# Editing a nanobody against Bradyrhizobium SUFU

A tryptophan, with its broad, flat ring, stood out among the strands, helices and loops of the site studied here. The target was Suppressor of fused protein (SUFU) from Bradyrhizobium, possibly a single domain of it, and the binder was a 123-residue nanobody. All structures were modelled, so every binding effect is a prediction rather than a measurement.

Target sequence: MGESFGKSFTVVEATGDDGETQVWLAVAKPSQALTLVLSAVPEGWTAEVLSVGLTPKQQRMFEELNLEPGDVHRLDKA

Starting nanobody: QWQLVESGGGLVQAGGSLRLSCTASGFKFPIKMMGWYRQTAGNEREWVAFISRRGSTQYADSVKGRFTISRDNAKNTVYLQMNSLKPEDTAVYYCAAQMRSGPSTSETFRWYWGQGTPVTVSS

Computed backbone of the complex, before any changes:
């Protein structure tokens, strides 16, 4: 992959070996998003893409985070 | 103050080799992935190679088989061995590290870049 991460948002669910789940946003193509999220969570976790497309409300909310290509951000923590 | 300090760039003939290194220091949070980007004039930075803390690697198709990334976690140092260099590999090479970004309300992990080390491959 000689390409940049891209500017698309990918939503990823990561699952631990005890069943704990976390929901993450990656500013990357789906093909890269899983690797980027898995690097941020504990070893042995798995992940799957939940959504590539966002609603207009979600798009605005995520744009306000000022994320950059390659960023990952946890969505399900207050 | 965190720093990413690259070294090992220079001028080399096509077919030659160079070894880049980059040491991270002063980071407040643990460094996750490390890697290398490169940039030619007038273009966006392109991804070259990444390595996880556990040593899992990924390479851009354009460098696969010619470049090897490795890492010494005890020294927070990442290396890029570049073999069979081509004129198309001419670029500024940036060290990159993935780390938690921003205030405690942010659960963002971001890539941070060094100042870059220029590599010129002559024909």
């Amino acid at each position: 992959m000689g390409e940049s991460f891209g500017k698309s948002f990918t939503v990823v669910e990561a699952t631990g070996d005890d069943g704990e789940t976390q929901v993450w946003l990656a500013v990357a193509k789906p093909s890269q998003a899983l690797t980027l999220v898995l690097s941020a969570v504990p070893e042995g976790w798995t992940a799957e893409v939940l959504s590539v497309g966002l609603t207009p409300k979600q798009q605005r909310m995520f744009e306000e985070l000022n994320l950059e290509p390659g960023d990952v951000h946890r969505l399900d923590k207050a | 103050q965190w720093q990413l300090v690259e070294s090992g760039g220079g001028l080399v003939q096509a077919g030659g080799s160079l070894r880049l290194s980059c040491t991270a220091s002063g980071f407040k949070f643990p460094i996750k992935m490390m890697g290398w980007y490169r940039q030619t004039a007038g273009n966006e930075r392109e991804w070259v190679a990444f390595i996880s803390r556990r040593g899992s690697t990924q390479y851009a198709d354009s460098v696969k088989g010619r470049f090897t990334i490795s890492r010494d976690n005890a020294k927070n140092t990442v290396y890029l061995q570049m073999n069979s260099l081509k004129p198309e590999d001419t670029a500024v090479y940036y060290c990159a590290a993935q780390m938690r970004s921003g205030p405690s309300t942010s659960e963002t992990f971001r890539w941070y870049w060094g100042q870059g080390t220029p590599v010129t491959v002559s024909s």

At each step, a script edited the best design so far, called the reference. Edits always refer to the binder, whose variable loops are CDR1, CDR2 and CDR3. Numbering is sequential along each chain and follows no antibody scheme.

## The CDR2 and CDR3 loops

Step 1 combined Arg54Lys in CDR2 with Ser106Ile and Phe109Ile in CDR3. The starting design had no reliable placement on SUFU, so the old residues had no assignable contacts. Put simply, the edits made the binder stick less tightly in the prediction. The variant could not be placed either, leaving the loss unexplained.

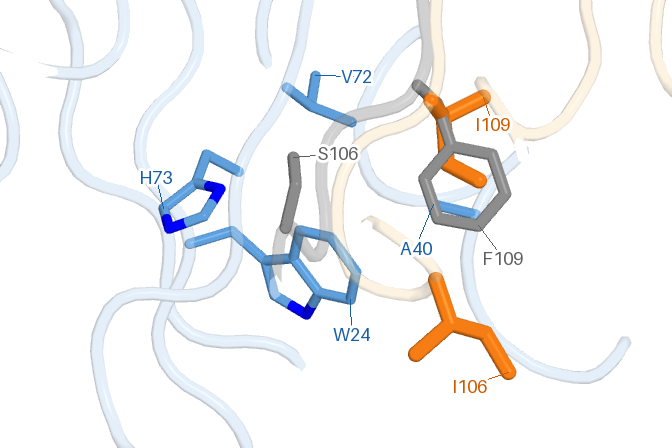
Phe109Ile and Ser106Ile near target Trp24, Ala40, Val72 and His73, with old side chains gray, new ones orange and target residues blue. These views use one predicted model apiece and draw its polar contacts as dashes; only those that persist from model to model count as bonds in the text.

Step 2 made Phe50Thr in CDR2 and Gln98Arg, Thr108Phe and Trp111Ser in CDR3, again with no known contacts beforehand. Carrying these edits, the nanobody was predicted to be a weaker binder than the reference. Its position remained uncertain, and no single edit could be blamed.

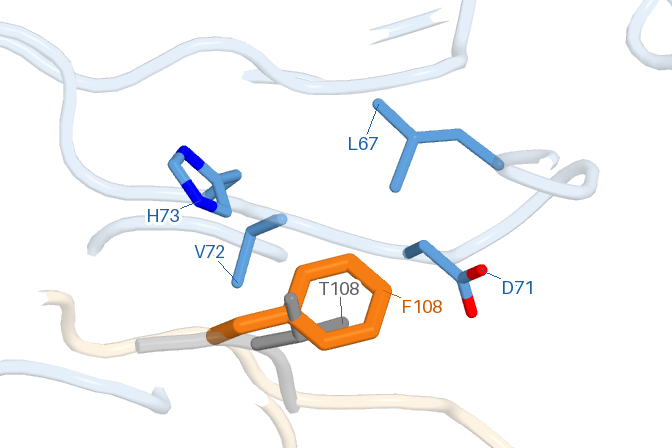
Thr108Phe beside target Leu67, Asp71, Val72 and His73.

Step 3 applied Phe50Pro, Thr108Ser and Phe109Leu to the same unplaced starting design. The calculation predicted that they would weaken binding. No dependable interface emerged to explain why, and the starting sequence remained the reference.

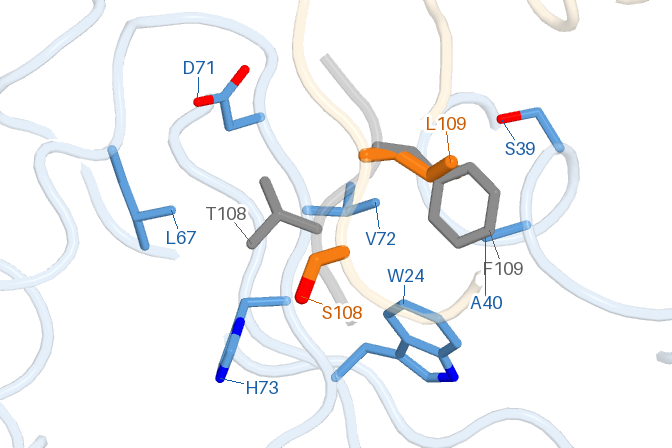
Phe109Leu and Thr108Ser among target Trp24, Ala40, Leu67, Val72 and His73.

Step 4 made Glu107Thr alone, replacing a CDR3 glutamate with no established partner. In short, the edit made the modelled binder hold on more tightly, and this design became the reference. The nanobody now had a credible position, in which Thr107 lay against target Arg74, paired with it backbone to backbone, and also hydrogen-bonded to its backbone through the side chain. Threonine favors extended conformations, so it may have helped CDR3 line up along the target strand. Charge was a poor guide, since glutamate would have seemed the natural partner for arginine.

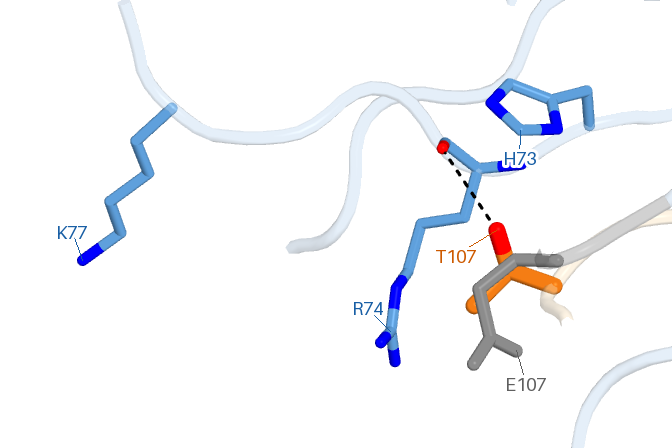
Glu107Thr beside target His73, Arg74 and Lys77.

## The target's helix and neighboring strand

Step 5 introduced Lys32Tyr in CDR1, where the lysine only grazed Ser39 and Ala40 of the target helix. With this edit, the nanobody was expected to be a far weaker binder than the reference. It no longer settled convincingly on SUFU. The faint original contacts did not explain so large a loss, although a rigid ring may have been hard to fit there.

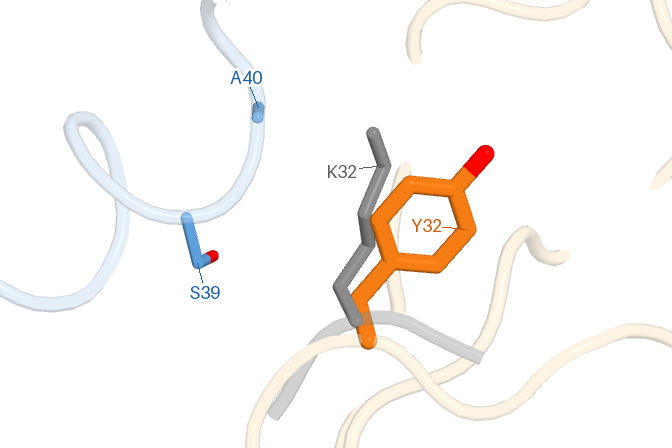
Lys32Tyr next to target Ser39 and Ala40.

Step 6 tested Phe109Tyr. The phenylalanine rested against target Trp24, Ala40 and Val72, and its backbone hydrogen-bonded to that of Val72. The edit was computed to weaken binding, and the placement became unreliable. An added hydroxyl can be costly on a nonpolar patch, and this version of the loop may have been unable to accommodate it.

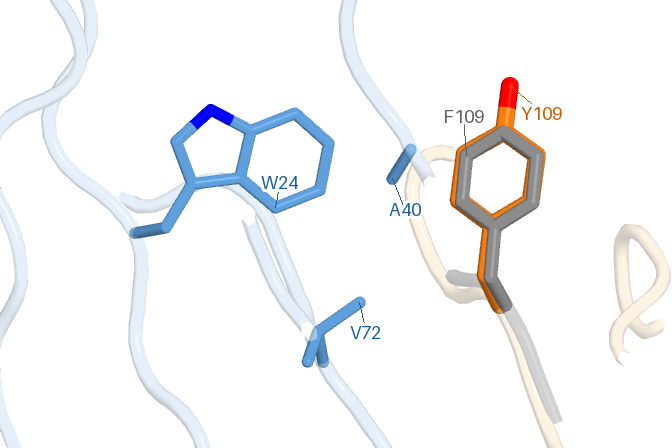
Phe109Tyr with target Trp24, Ala40 and Val72.

Step 7 grouped Arg54Tyr, Thr107Ser and Phe109Tyr. Binder Arg54 had formed a salt bridge with target Glu43, while Thr107 and Phe109 held the target strand at Arg74 and Val72. Simply put, the predicted grip became much looser. No trustworthy complex remained. Losing the charge pair may have compounded the cost of Phe109Tyr, but the contributions were not separated.

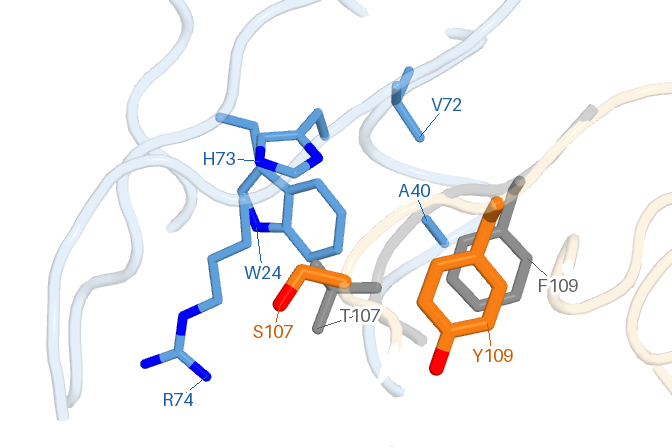
Phe109Tyr and Thr107Ser near target Trp24, Ala40, Val72 and Arg74.

Step 8 made Phe50Ile, Thr108Ala, Arg110Lys and Trp111Tyr. In the reference, Phe50 touched target Phe5, Thr108 hydrogen-bonded to target His73, Arg110 formed salt bridges with target Glu68 and Asp71, and Trp111 covered target Phe5, Leu36 and Gly70. Bearing all four edits, the nanobody was predicted to be a far weaker binder. Its contacts could not be assigned. Every replacement was smaller than the original, so several supports may have loosened together.

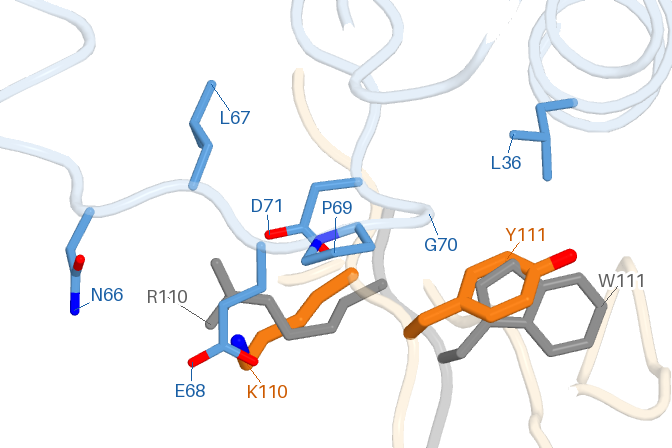
Trp111Tyr and Arg110Lys near target Leu36, Glu68, Gly70 and Asp71.

Step 9 made Thr107Ser, Thr108Phe, Phe109Leu and Trp111Phe. The old residues had met, respectively, target Arg74, His73, the patch around Trp24, and the surface formed by Phe5, Leu36 and Gly70. The calculation predicted stronger binding, and all four edits entered the reference.

Binder Phe108 traded a hydrogen bond for packing across target Leu67, Asp71 and His73. Ser107 and Leu109 preserved the backbone pairing, while Phe111 kept target Leu36 and Gly70 but left Phe5. The unedited binder Phe50 gained contact with target Gln32, Thr35 and Leu36. Broader packing on both strand and helix plausibly helped, though the credit belonged to the set.

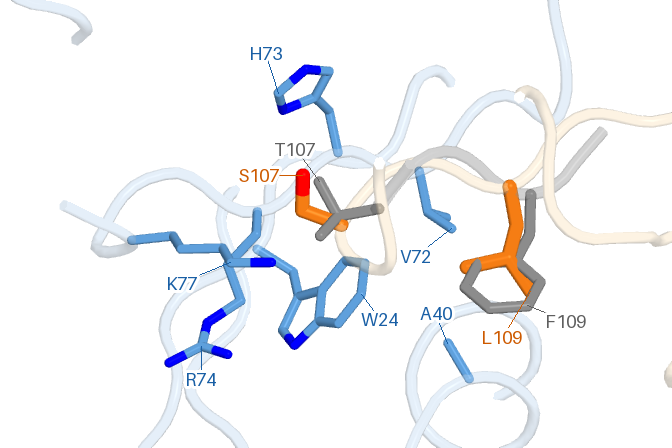
Phe109Leu and Thr107Ser alongside target Trp24, Ala40, Val72 and Arg74.

Step 10 combined Arg54Tyr, Phe108Thr and Phe111Thr. The arginine had paired with target Glu43, Phe108 had covered target Leu67, Asp71 and His73, and Phe111 had touched target Leu36 and Gly70. In plain terms, the modelled binder stuck far less tightly. It lost its defined position, perhaps because two aromatic surfaces and a salt bridge disappeared at once.

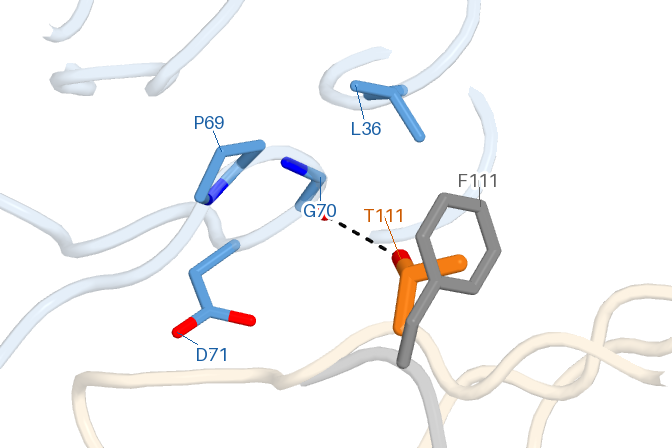
Phe111Thr near target Leu36, Pro69, Gly70 and Asp71.

## Around target Glu43, Trp24 and Leu36

Step 11 brought together Ser52Asp, Arg54Lys and Leu109Tyr. Binder Ser52 had no consistent partner, Arg54 paired with target Glu43, and Leu109 lay on target Trp24, Ala40 and Val72. Carrying these edits, the nanobody was expected to be a stronger binder, and it became the reference.

Lys54 kept the salt bridge, Asp52 made no lasting contact, and binder Gln58 lost a hydrogen bond to the backbone of target Ser31. Tyr109 retained the leucine's packing partners and backbone bond. These contacts did not clearly explain the gain. Tyrosine at 109 had been unfavorable in step 6, so its fit probably depended on the surrounding edits.

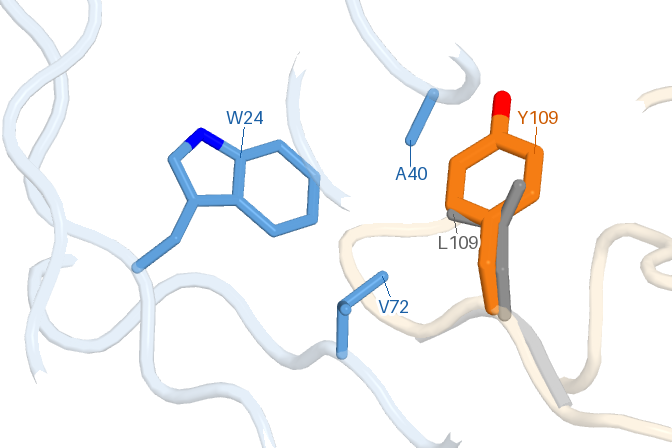
Leu109Tyr with target Trp24, Ala40 and Val72.

Step 12 tested Lys54Tyr alone, replacing the salt-bridge partner of target Glu43. The edit was predicted to weaken binding. Tyr54 still touched the glutamate but offered no opposite charge. This suggested that a cation mattered here, consistent with steps 7 and 10, which had also put tyrosine at this position.

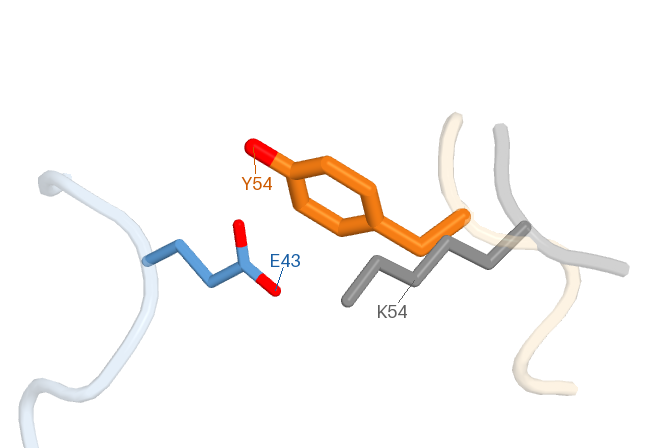
Lys54Tyr beside target Glu43.

Step 13 made Gln98Phe in CDR3, where the glutamine had hydrogen-bonded to target Ser39 and the backbone of target Leu36. Put simply, the edit tightened predicted binding, and it was carried forward. Phe98 nestled against target Leu36 and Val72, spanning helix and strand. Binder Lys32 and Met33 lost their hydrogen bonds to target Ser39, and packing on that serine shifted from Met33 to Lys32. Binder Gln58 also came to rest on target Thr35. Covering nonpolar side chains with a ring apparently outweighed the lost polar bonds.

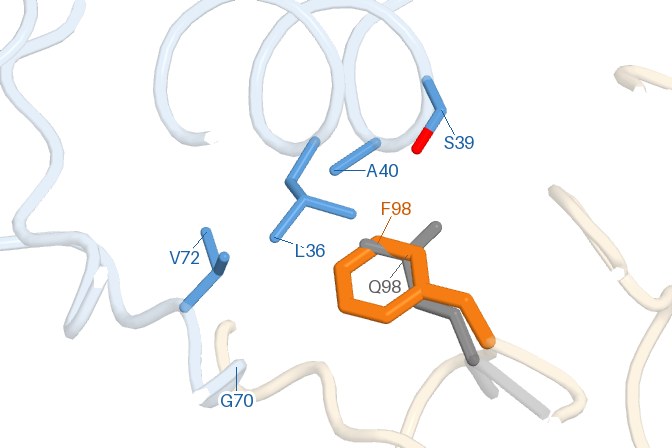
Gln98Phe among target Leu36, Ser39, Ala40, Gly70 and Val72.

## The strand from target Gly70 to Arg74

Step 14 made Phe50Leu, Ser107Arg and Phe111Ile. Phe50 had leaned on target Thr35 and Leu36, Ser107 had paired with target Arg74, and Phe111 had met target Leu36 and Gly70. With these edits, the nanobody was computed to be a far weaker binder than the reference. No reliable arrangement was found. Removing two rings from target Leu36 or placing a positive charge beside target Arg74 could each have contributed.

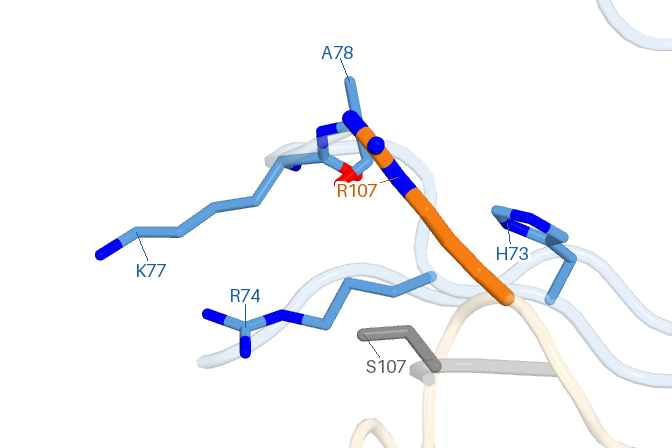
Ser107Arg, with the variant overlaid on the earlier design's pose, near target His73, Arg74, Lys77 and Ala78.

Step 15 combined Gln58Tyr, Ser107Thr and Phe111Trp. Gln58 had touched and hydrogen-bonded to target Thr35, while Ser107 sat at target Arg74 and Phe111 at target Leu36 and Gly70. The calculation pointed to weaker binding.

Thr107 and Trp111 added hydrogen bonds to the backbones of target Arg74 and Gly70, and the binder gained contacts with target Gly2, Phe5 and Ser39. However, Tyr58 lacked the hydrogen bond to target Thr35, binder Trp47 left target Gln32, and binder Phe50 left target Leu36. Those helix contacts may have been worth more than all the additions.

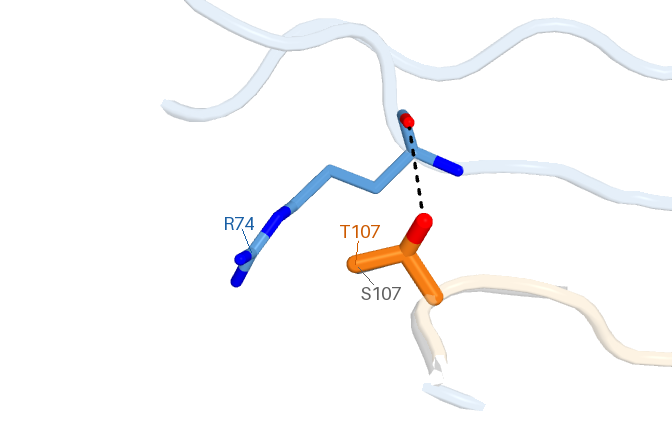
Ser107Thr beside target Arg74.

Step 16 introduced Arg110Asn, replacing an arginine that lay against target Asp71 and formed a salt bridge with it. In short, the binder was predicted to stick far less tightly. It could no longer be positioned with confidence. The short, neutral asparagine probably lacked both the reach and the charge required. Lysine had been tried only among other edits, in step 8, so whether charge alone would suffice remained open.

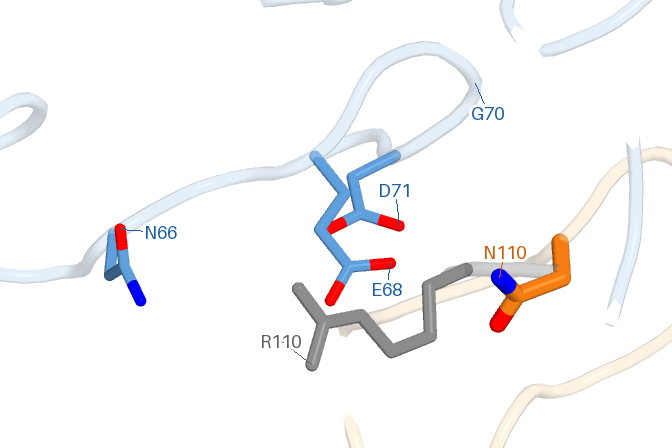
Arg110Asn near target Asn66, Glu68, Gly70 and Asp71.

Step 17 made Lys32Gln, Met33Asn and Ser107His. Lys32 had rested on target Ser39, Met33 had brushed target Thr35 and Ser39, and Ser107 had paired with target Arg74. Carrying these edits, the nanobody was expected to bind more weakly than the reference. The new residues kept those contacts, and His107 also reached target Lys77, so the contacts did not account for the decline.

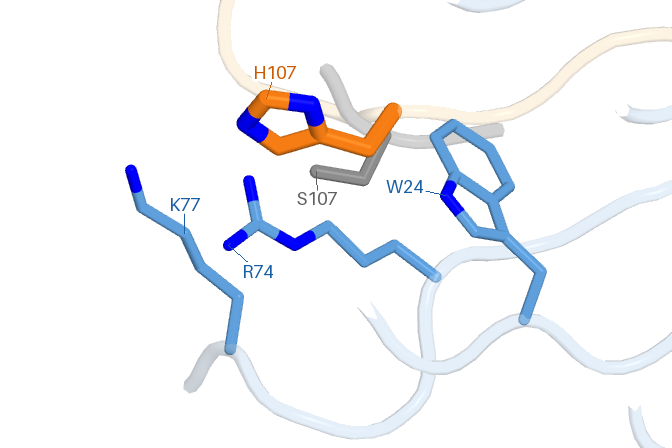
Ser107His near target Trp24, Arg74 and Lys77.

## The interface as a whole

The best design overall came from step 13. It differed from the start by Ser52Asp, Arg54Lys, Gln98Phe, Glu107Ser, Thr108Phe, Phe109Tyr and Trp111Phe. Its predicted binding was far better than that of the starting nanobody, with moderate confidence in the modelled interface.

Final nanobody: QWQLVESGGGLVQAGGSLRLSCTASGFKFPIKMMGWYRQTAGNEREWVAFIDRKGSTQYADSVKGRFTISRDNAKNTVYLQMNSLKPEDTAVYYCAAFMRSGPSTSSFYRFYWGQGTPVTVSS

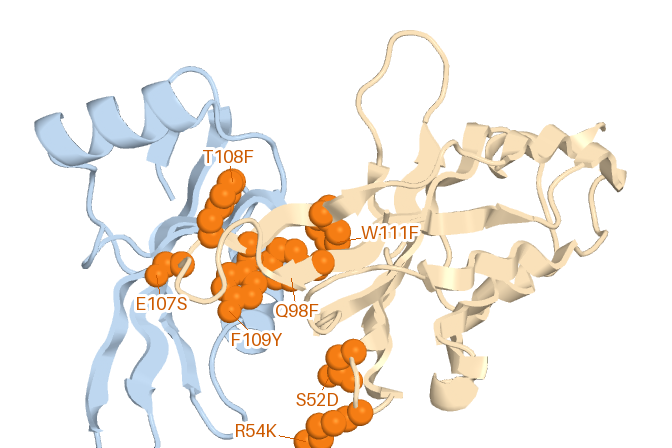
The whole final complex, with the target pale blue, the binder pale orange and side chains that differ from the start as orange spheres.

The predictions favored a CDR3 running along the target strand, with binder positions 107 and 109 bonded backbone to backbone with target Arg74 and Val72. Small serine or threonine suited 107. Position 109 covered target Trp24 and Ala40 with phenylalanine, leucine or, in the later background, tyrosine. Phenylalanines at binder 50, 98 and 111 gathered around target Leu36, and another at 108 covered target Leu67 and His73, although only the benefit of Phe98 was isolated. Binder Trp47 and Gln58 extended the hold on the helix to target Gln32 and Thr35.

Positive charges were favored opposite two target acids: arginine at binder 110 for Asp71, and lysine or arginine at binder 54 for Glu43. The models argued against neutralizing either position or putting tyrosine at binder 32. Less directly, they discouraged stripping rings from around target Leu36, placing arginine beside target Arg74, or gaining contacts elsewhere at the expense of the helix.